# Substitutions in a nanobody against a response regulatory domain

The target was a response regulatory domain-containing protein from Bacteroidota.

Target sequence: MTKERLKVLIIDDEKDLCLLIKAYLSRKNCDVHTAYTLSDGLSQVDQFLPDILFLDNNLPDGLGWEKAENIIKDHPNIKLHLLSAYNPPRIKDGLPVTKVWEKPISLRDLDMYFS

Starting nanobody, numbered sequentially along the chain: EVKLVESGGGLVQPGGSLRLSCAASGGSGGVLYTGWYRQTPGKQRDLVADITSDGITYYGDSVKGRFTISRDNTKNTVYLQMNSLKPEDTAVYYCARQELVLHRGELELEQYWGQGTQVTVSS

Modelled complex:
């Protein structure tokens, strides 16, 4: 009888953005975890096994988008959402990206996509 | 400290209407959601409806089409218009507000609650 919640992991050192997305998706009954470093984020991908991954590039301990291909190779069912600052780096050809989000991201932007 | 003051609850017959009000004061953070939860004895509080700072609304399935949430920006007040009330809507209704706040250098989600107002739908 219990419906399983979609699992979401957000890897971004911008805590306000992580908490904004978490507040929004929790209202959609998602189970949302955050990581503020790349190393913590990669560990949580393997332990939490998210259905949806939000991944920023510029993290205090490395470039998150450089890890995206390996994450998807190891976890091919993850729906990958990339978080982008102005003038983002090029995304590798063939990487299955569900959406690229340009910062700043608002509750309205989230609602337009996930409603 | 955010203070939420509810009003408008009471006893009403099935098919009737009530309008709840929630006036907010205080706060040190960015408002994300203001809205209403309801609770019957022995159960968790269920989200009834809320509205974002941008005016985006959400309604629980059991109230969609019957309840309307709105806000008056000049009075910092959120309203829940409850129409076509059913006995199943009987509950304590709590105003709730979620903010993104900076607490000792750490950003946190904070949820604030009113004291609750009883809504009873009975013939």
């Amino acid at each position: 009888m219990t419906k399983e919640r979609l699992k979401v992991l957000i890897i971004d050192d911008e805590k306000d953005l992580c908490l904004l997305i978490k507040a929004y998706l929790s209202r959609k009954n998602c189970d949302v975890h955050t990581a503020y470093t790349l190393s913590d984020g990669l560990s949580q991908v393997d332990q939490f096994l998210p259905d949806i991954l939000f991944l920023d590039n510029n993290l205090p301990d490395g470039l998150g988008w450089e890890k995206a291909e390996n994450i998807i190779k190891d976890h091919p069912n993850i729906k990958l959402h990339l978080l982008s600052a102005y003038n983002p780096p090029r995304i590798k050809d063939g990487l299955p990206v569900t959406k690229v989000w340009e910062k700043p991201i608002s509750l309205r932007d989230l609602d337009m996509y996930f409603s | 400290e955010v203070k939420l003051v509810e009003s408008g609850g009471g006893l009403v017959q099935p098919g009737g209407s009530l309008r709840l009000s929630c006036a907010a004061s205080g706060g040190s953070g960015g408002v994300l959601y203001t809205g209403w939860y309801r609770q019957t004895p022995g159960k968790q509080r269920d989200l009834v409806a809320d509205i974002t700072s941008d005016g985006i609304t959400y309604y629980g399935d059991s109230v969609k089409g019957r309840f309307t949430i709105s806000r008056d920006n000049t009075k910092n007040t959120v309203y829940l218009q409850m129409n076509s009330l059913k006995p199943e809507d009987t509950a304590v209704y709590y105003c709730a507000r979620q903010e993104l706040v900076l607490h000792r250098g750490e950003l946190e989600l904070e949820q604030y609650w009113g004291q609750g107002t009883q809504v009873t739908v009975s013939s």

All structures and binding effects here were computed, and only experiments could confirm them.

## Trial 1: Positions 50 and 107

The binder received D to W at position 50 in CDR2 and L to V at position 107 in CDR3. D50 had formed a salt bridge with target R27, while binder L107 lay against target K15 and D16.

The variant ranked far lower than the starting design, which remained the reference (the best design so far). No reliable pose emerged. Losing the salt bridge was a plausible cause, but the two substitutions were not tested separately.

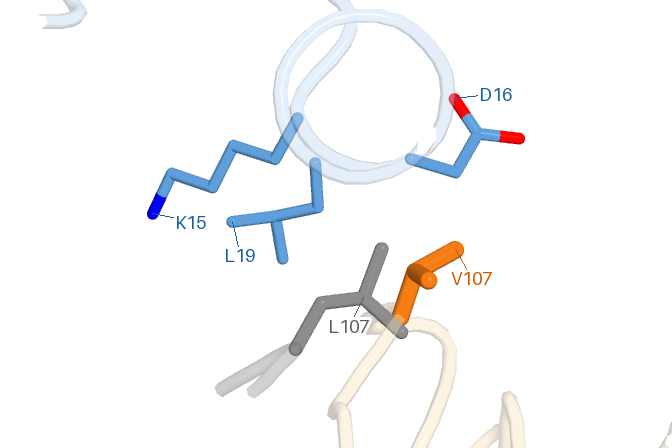
L to V at binder position 107, overlaid on the earlier pose, with the old side chain gray, the new one orange and target K15, D16 and L19 blue. The close-ups each come from a single predicted structure, whose polar contacts are dashed; a bond that most other predictions lack is treated as absent in the text.

## Trial 2: Positions 32 and 33

In CDR1, L to W at position 32 accompanied Y to P at position 33. L32 had touched target L107, and Y33 had rested on target A23 and R27.

Predicted affinity fell sharply, and the binder could not be placed with confidence. Proline removes the aromatic ring and constrains the backbone, while tryptophan adds bulk, so either could have disturbed the loop's fit.

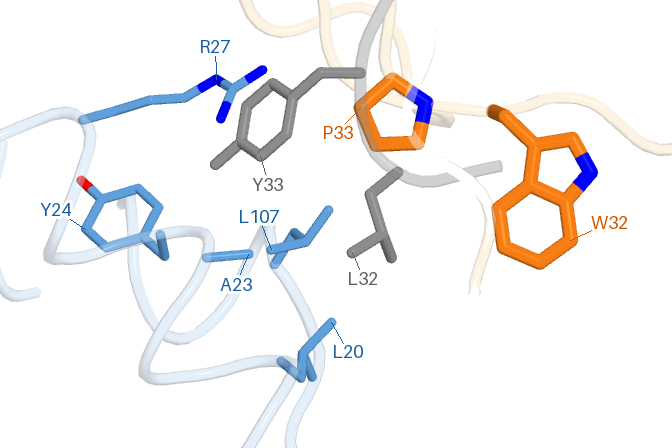
L to W at position 32 and Y to P at position 33, overlaid on the earlier pose beside target L20, A23, Y24, R27 and L107.

## Trial 3: Positions 50 and 98

This trial combined D to Y at position 50 with Q to H at position 98 in CDR3. Both original residues engaged target R27, D50 through its salt bridge and Q98 through a hydrogen bond.

The result was a large predicted loss, with no dependable pose. Disrupting the arginine's polar partners probably mattered, though each substitution's share was unknown.

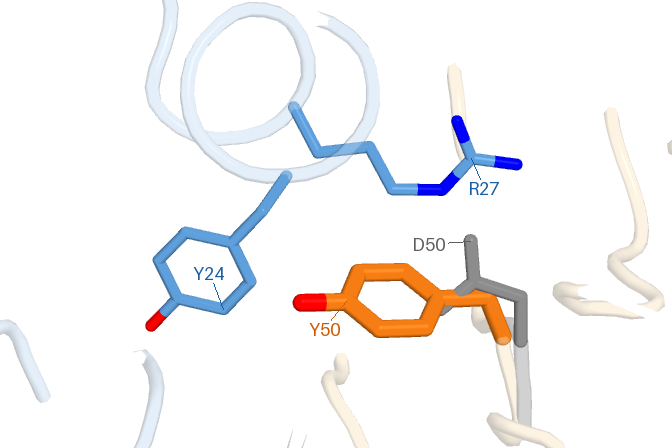
D to Y at position 50, overlaid on the earlier pose near target Y24 and R27.

## Trial 4: Positions 33 and 56

Next came Y to F at position 33 and I to V at position 56 in CDR2. Y33 had contacted target A23 and R27, and I56 had leaned on target R108 and D111.

The pair ranked higher and became the reference. F33 kept the tyrosine's contacts and added target Y24, while V56 kept the isoleucine's partners. Binder Q98 lost its hydrogen bond to R27. Dropping the hydroxyl may have let the ring settle better against the helix, but the valine could also have contributed.

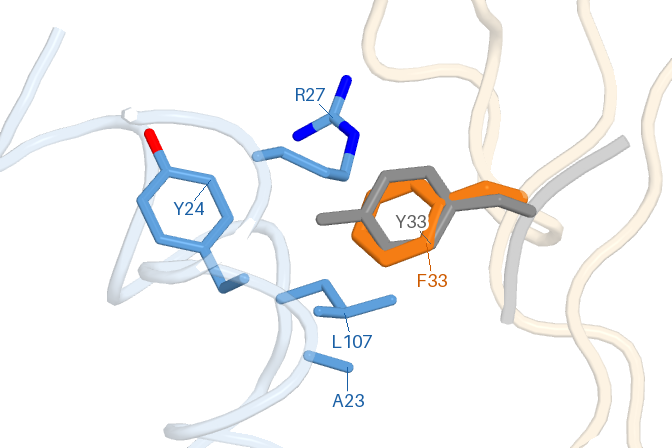
Y to F at position 33, with target A23, Y24, R27 and L107.

## Trial 5: Positions 58 and 106

The substitutions were Y to Q at position 58 in CDR2 and E to W at position 106 in CDR3. Y58 had only grazed target R27 and K28, whereas E106 had a salt bridge with target K15.

Predicted affinity fell, so neither was kept. Q58 lay against R27 and hydrogen-bonded to K28, and binder L109 reached target K22, but W106 hardly met K15. The lost charge pair may have outweighed the added contacts.

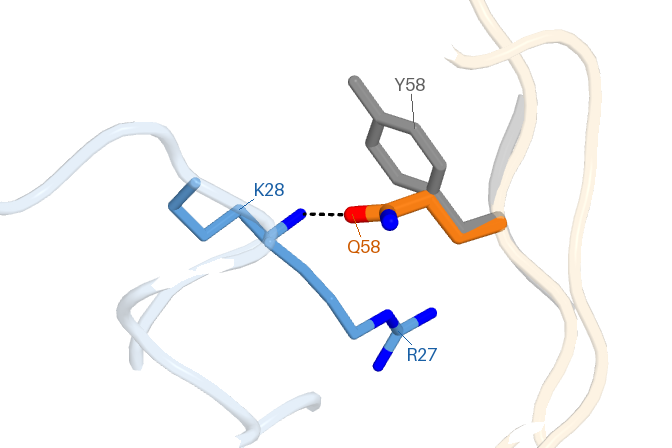
Y to Q at position 58, with target R27 and K28.

## Trial 6: Position 100

In CDR3, L to I at position 100 altered a residue that had sat against target D16 and L19.

This brought a predicted gain and was carried forward. I100 contacted only L19 in this model, while binder L109 picked up target K22. Isoleucine branches closer to the backbone than leucine, which may have helped the loop sit better along the helix.

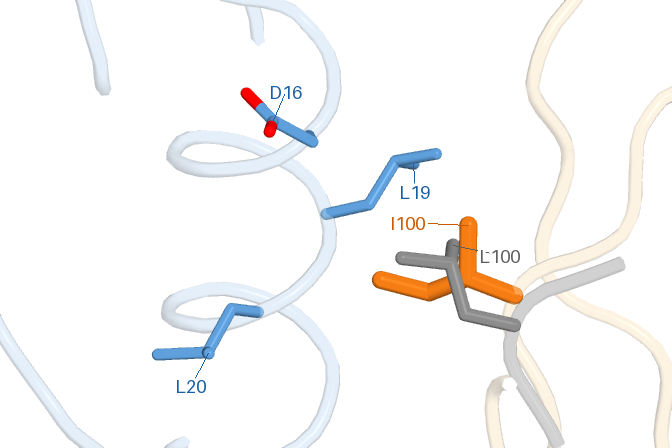
L to I at position 100, with target D16, L19 and L20.

## Trial 7: Position 33

F to W at position 33 enlarged a ring that, in the current reference, touched target A23, Y24, R27 and L107.

The variant ranked far lower and gave no trustworthy pose, so F33 stayed. The larger indole probably did not fit a space bordered by several target residues.

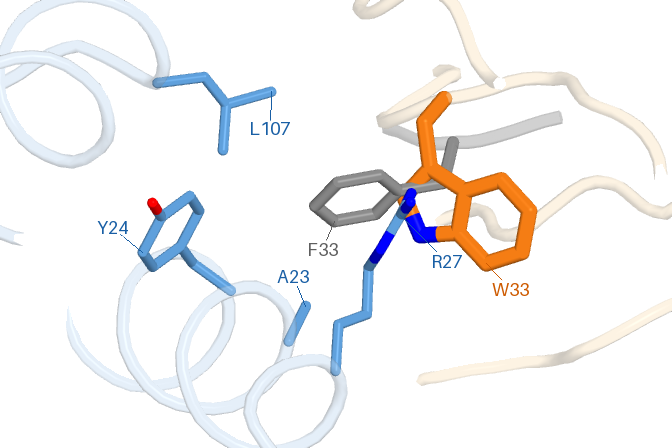
F to W at position 33, with target A23, Y24, R27 and L107.

## Trial 8: Position 58

Y to L at position 58 replaced a tyrosine that had no consistent target contact in the reference.

Predicted affinity rose, making this the new reference. L58 nestled against target Y24 and R27. A compact hydrophobic side chain likely suited the tyrosine ring and the arginine's aliphatic stem better than the original aromatic residue had.

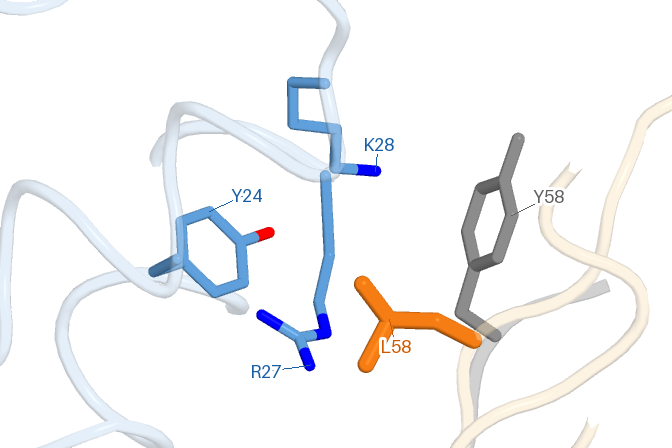
Y to L at position 58, with target Y24, R27 and K28.

## Trial 9: Position 52

In CDR2, T to S at position 52 removed a methyl group from a residue touching target L107.

The ranking was essentially unchanged, and the reference kept T52. S52 only brushed target L107, and binder V56 gained contact with that leucine as binder L32 lost it. These shifts may have roughly cancelled out.

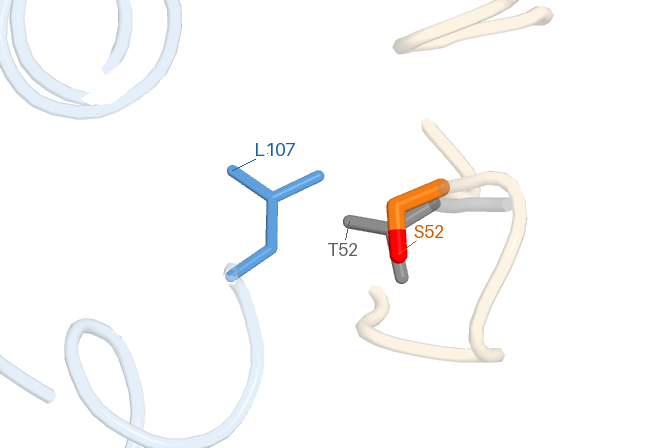
T to S at position 52, with target L107.

## Trial 10: Position 32

L to Y at position 32 changed a side chain that by now spanned target L20 and L107.

A predicted loss followed, and L32 was retained. Y32 found no stable contact, and binder I100 lost a contact with target D16 that had reappeared in the reference. Binder V31 met target L20 and binder D54 met target L107, apparently without compensating. Tyrosine was probably too large or polar for this leucine patch.

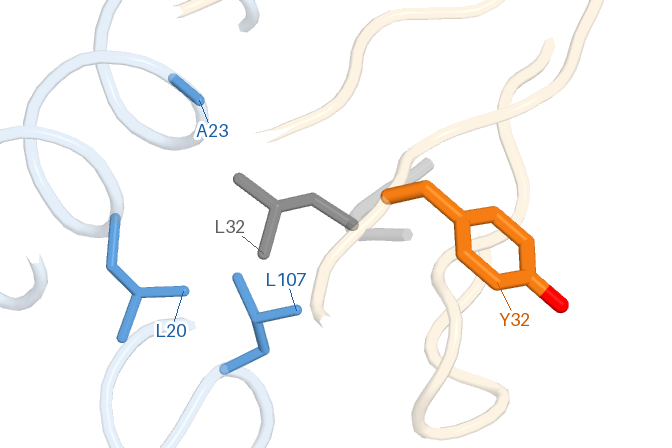
L to Y at position 32, with target L20, A23 and L107.

## Trial 11: Positions 50 and 54

CDR2 received D to S at position 50 and D to E at position 54. D50 had lain against target R27 in a salt bridge, and D54 had made backbone-mediated hydrogen bonds with target R108.

Predicted affinity fell steeply, leaving the pose uncertain and the reference unchanged. Serine lacks the charge to pair with arginine, and the longer glutamate may have upset the hydrogen-bond geometry. Either could have been responsible.

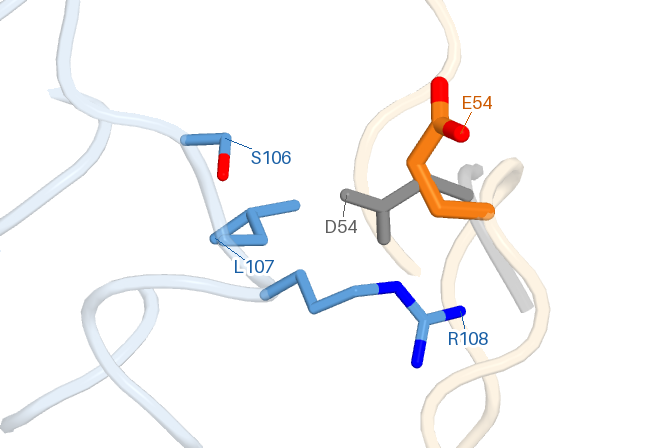
D to E at position 54, overlaid on the earlier pose beside target S106, L107 and R108.

## Trial 12: Position 56

V to T at position 56 exchanged a methyl for a hydroxyl in a residue resting on target R108 and D111.

The predicted loss was large, so V56 stayed. T56 held D111 but not R108. In the binder's framework, Y37 gained a hydrogen bond to target R27, while L47 lost its contact there. Since valine and threonine have similar shapes, the site likely favored a nonpolar surface against the stem of R108.

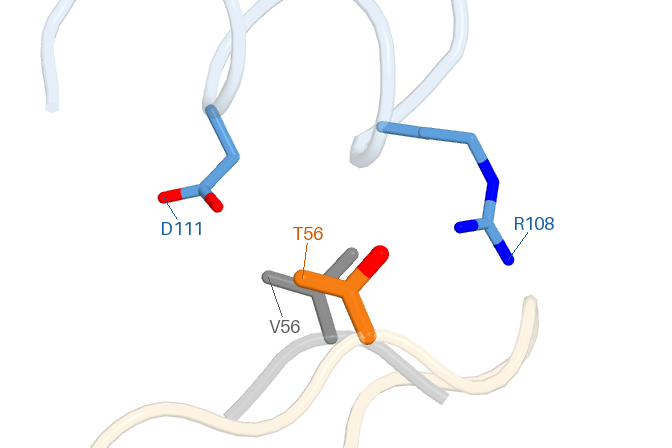
V to T at position 56, with target R108 and D111.

## Trial 13: Position 33

F to I at position 33 put an aliphatic side chain where the ring had met target A23, Y24, R27 and L107.

This ranked far lower and was discarded. I33 reached only A23. Binder L47 and Q98, whose hydrogen bond had returned in the reference, both lost their hold on R27, although binder D54 gained a hydrogen bond to the backbone of target L107. Hydrophobicity alone seemed insufficient without the phenyl ring's reach and flat shape.

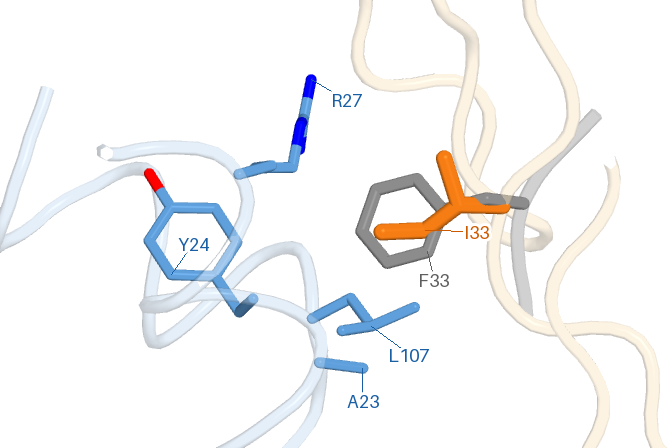
F to I at position 33, with target A23, Y24, R27 and L107.

## Trial 14: Position 111

In the binder's CDR3, Q to D at position 111 introduced a negative charge where glutamine had just skimmed target R27.

Predicted affinity stayed about level, and the substitution was not adopted. The new aspartate made no lasting target contact, so it was probably too poorly placed to pair with the arginine.

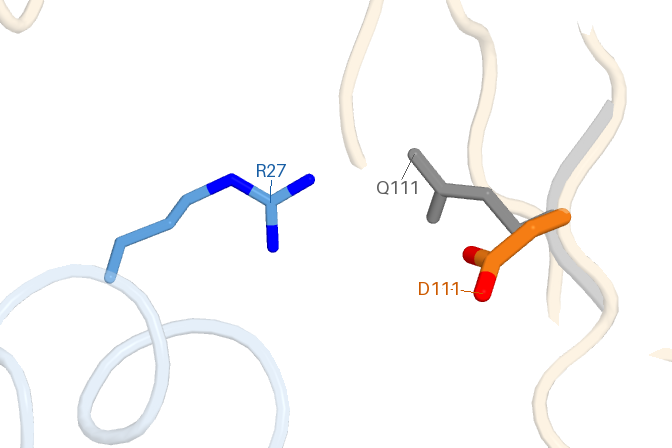
Q to D at binder position 111, with target R27.

## Trial 15: Position 55

G to Q at position 55 added a side chain to a CDR2 residue in marginal contact with target R108.

The variant ranked about even with the reference, which kept G55. Q55 also only grazed R108, suggesting that this position had room for a side chain but gained little from this one.

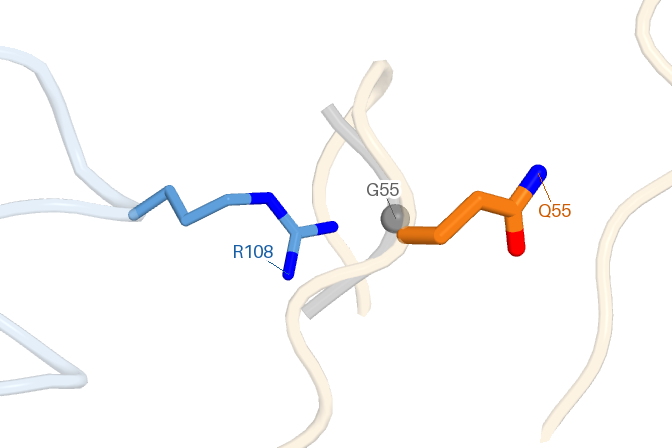
G to Q at position 55, with target R108.

## Trial 16: Position 109

In CDR3, L to D at position 109 replaced a leucine lying across target L19, K22 and A23.

The design ranked lower, and L109 remained. D109 touched only L19. Binder L32 also lost target L107, and binder L107 lost target K15. Despite the nearby lysine, this patch appeared to prefer hydrophobic coverage to a short, charged side chain.

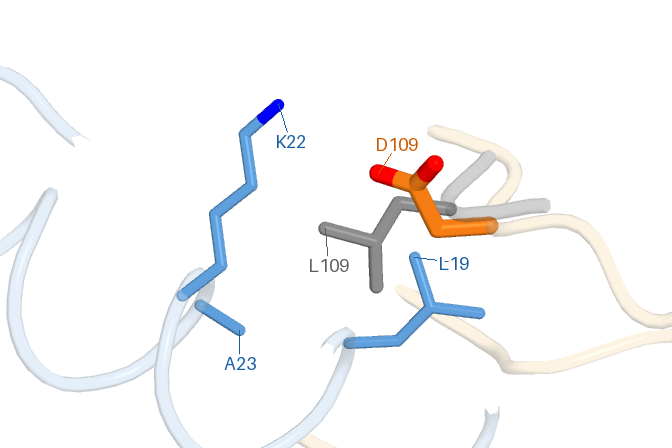
L to D at position 109, with target L19, K22 and A23.

## The final design and what the predictions favor

The best design came from trial 8 and ranked far higher than the start. It carried Y to F at position 33, I to V at position 56, Y to L at position 58 and L to I at position 100, and its interface was predicted with confidence.

Final sequence: EVKLVESGGGLVQPGGSLRLSCAASGGSGGVLFTGWYRQTPGKQRDLVADITSDGVTLYGDSVKGRFTISRDNTKNTVYLQMNSLKPEDTAVYYCARQEIVLHRGELELEQYWGQGTQVTVSS

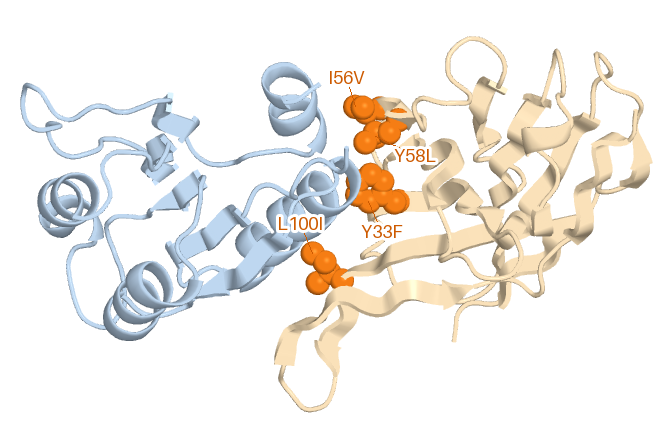
The final complex, with the target pale blue, the binder pale orange and side chains that differ from the start as orange spheres.

The predictions favor closely fitted hydrophobic side chains against the target's helices. Binder position 33 does best with phenylalanine, reaching target A23, Y24, R27 and L107. Leucine suits position 32 against target L20 and L107, position 58 against Y24 and R27, and position 109 against L19, K22 and A23. Isoleucine suits position 100 beside target L19, and valine suits position 56 beside target R108 and D111.

The favored design also keeps its polar partners: binder D50 and Q98 for target R27, D54 for target R108, and E106 for target K15. These were changed only in paired substitutions, so their individual importance is inferred, although every variant lacking D50 ranked far lower.

The substitutions tried at binder positions 52, 55 and 111 made little difference. The predictions argue against tryptophan or isoleucine at 33, tyrosine at 32, and polar replacements such as threonine at 56 or aspartate at 109, even where the neighboring target residues are charged.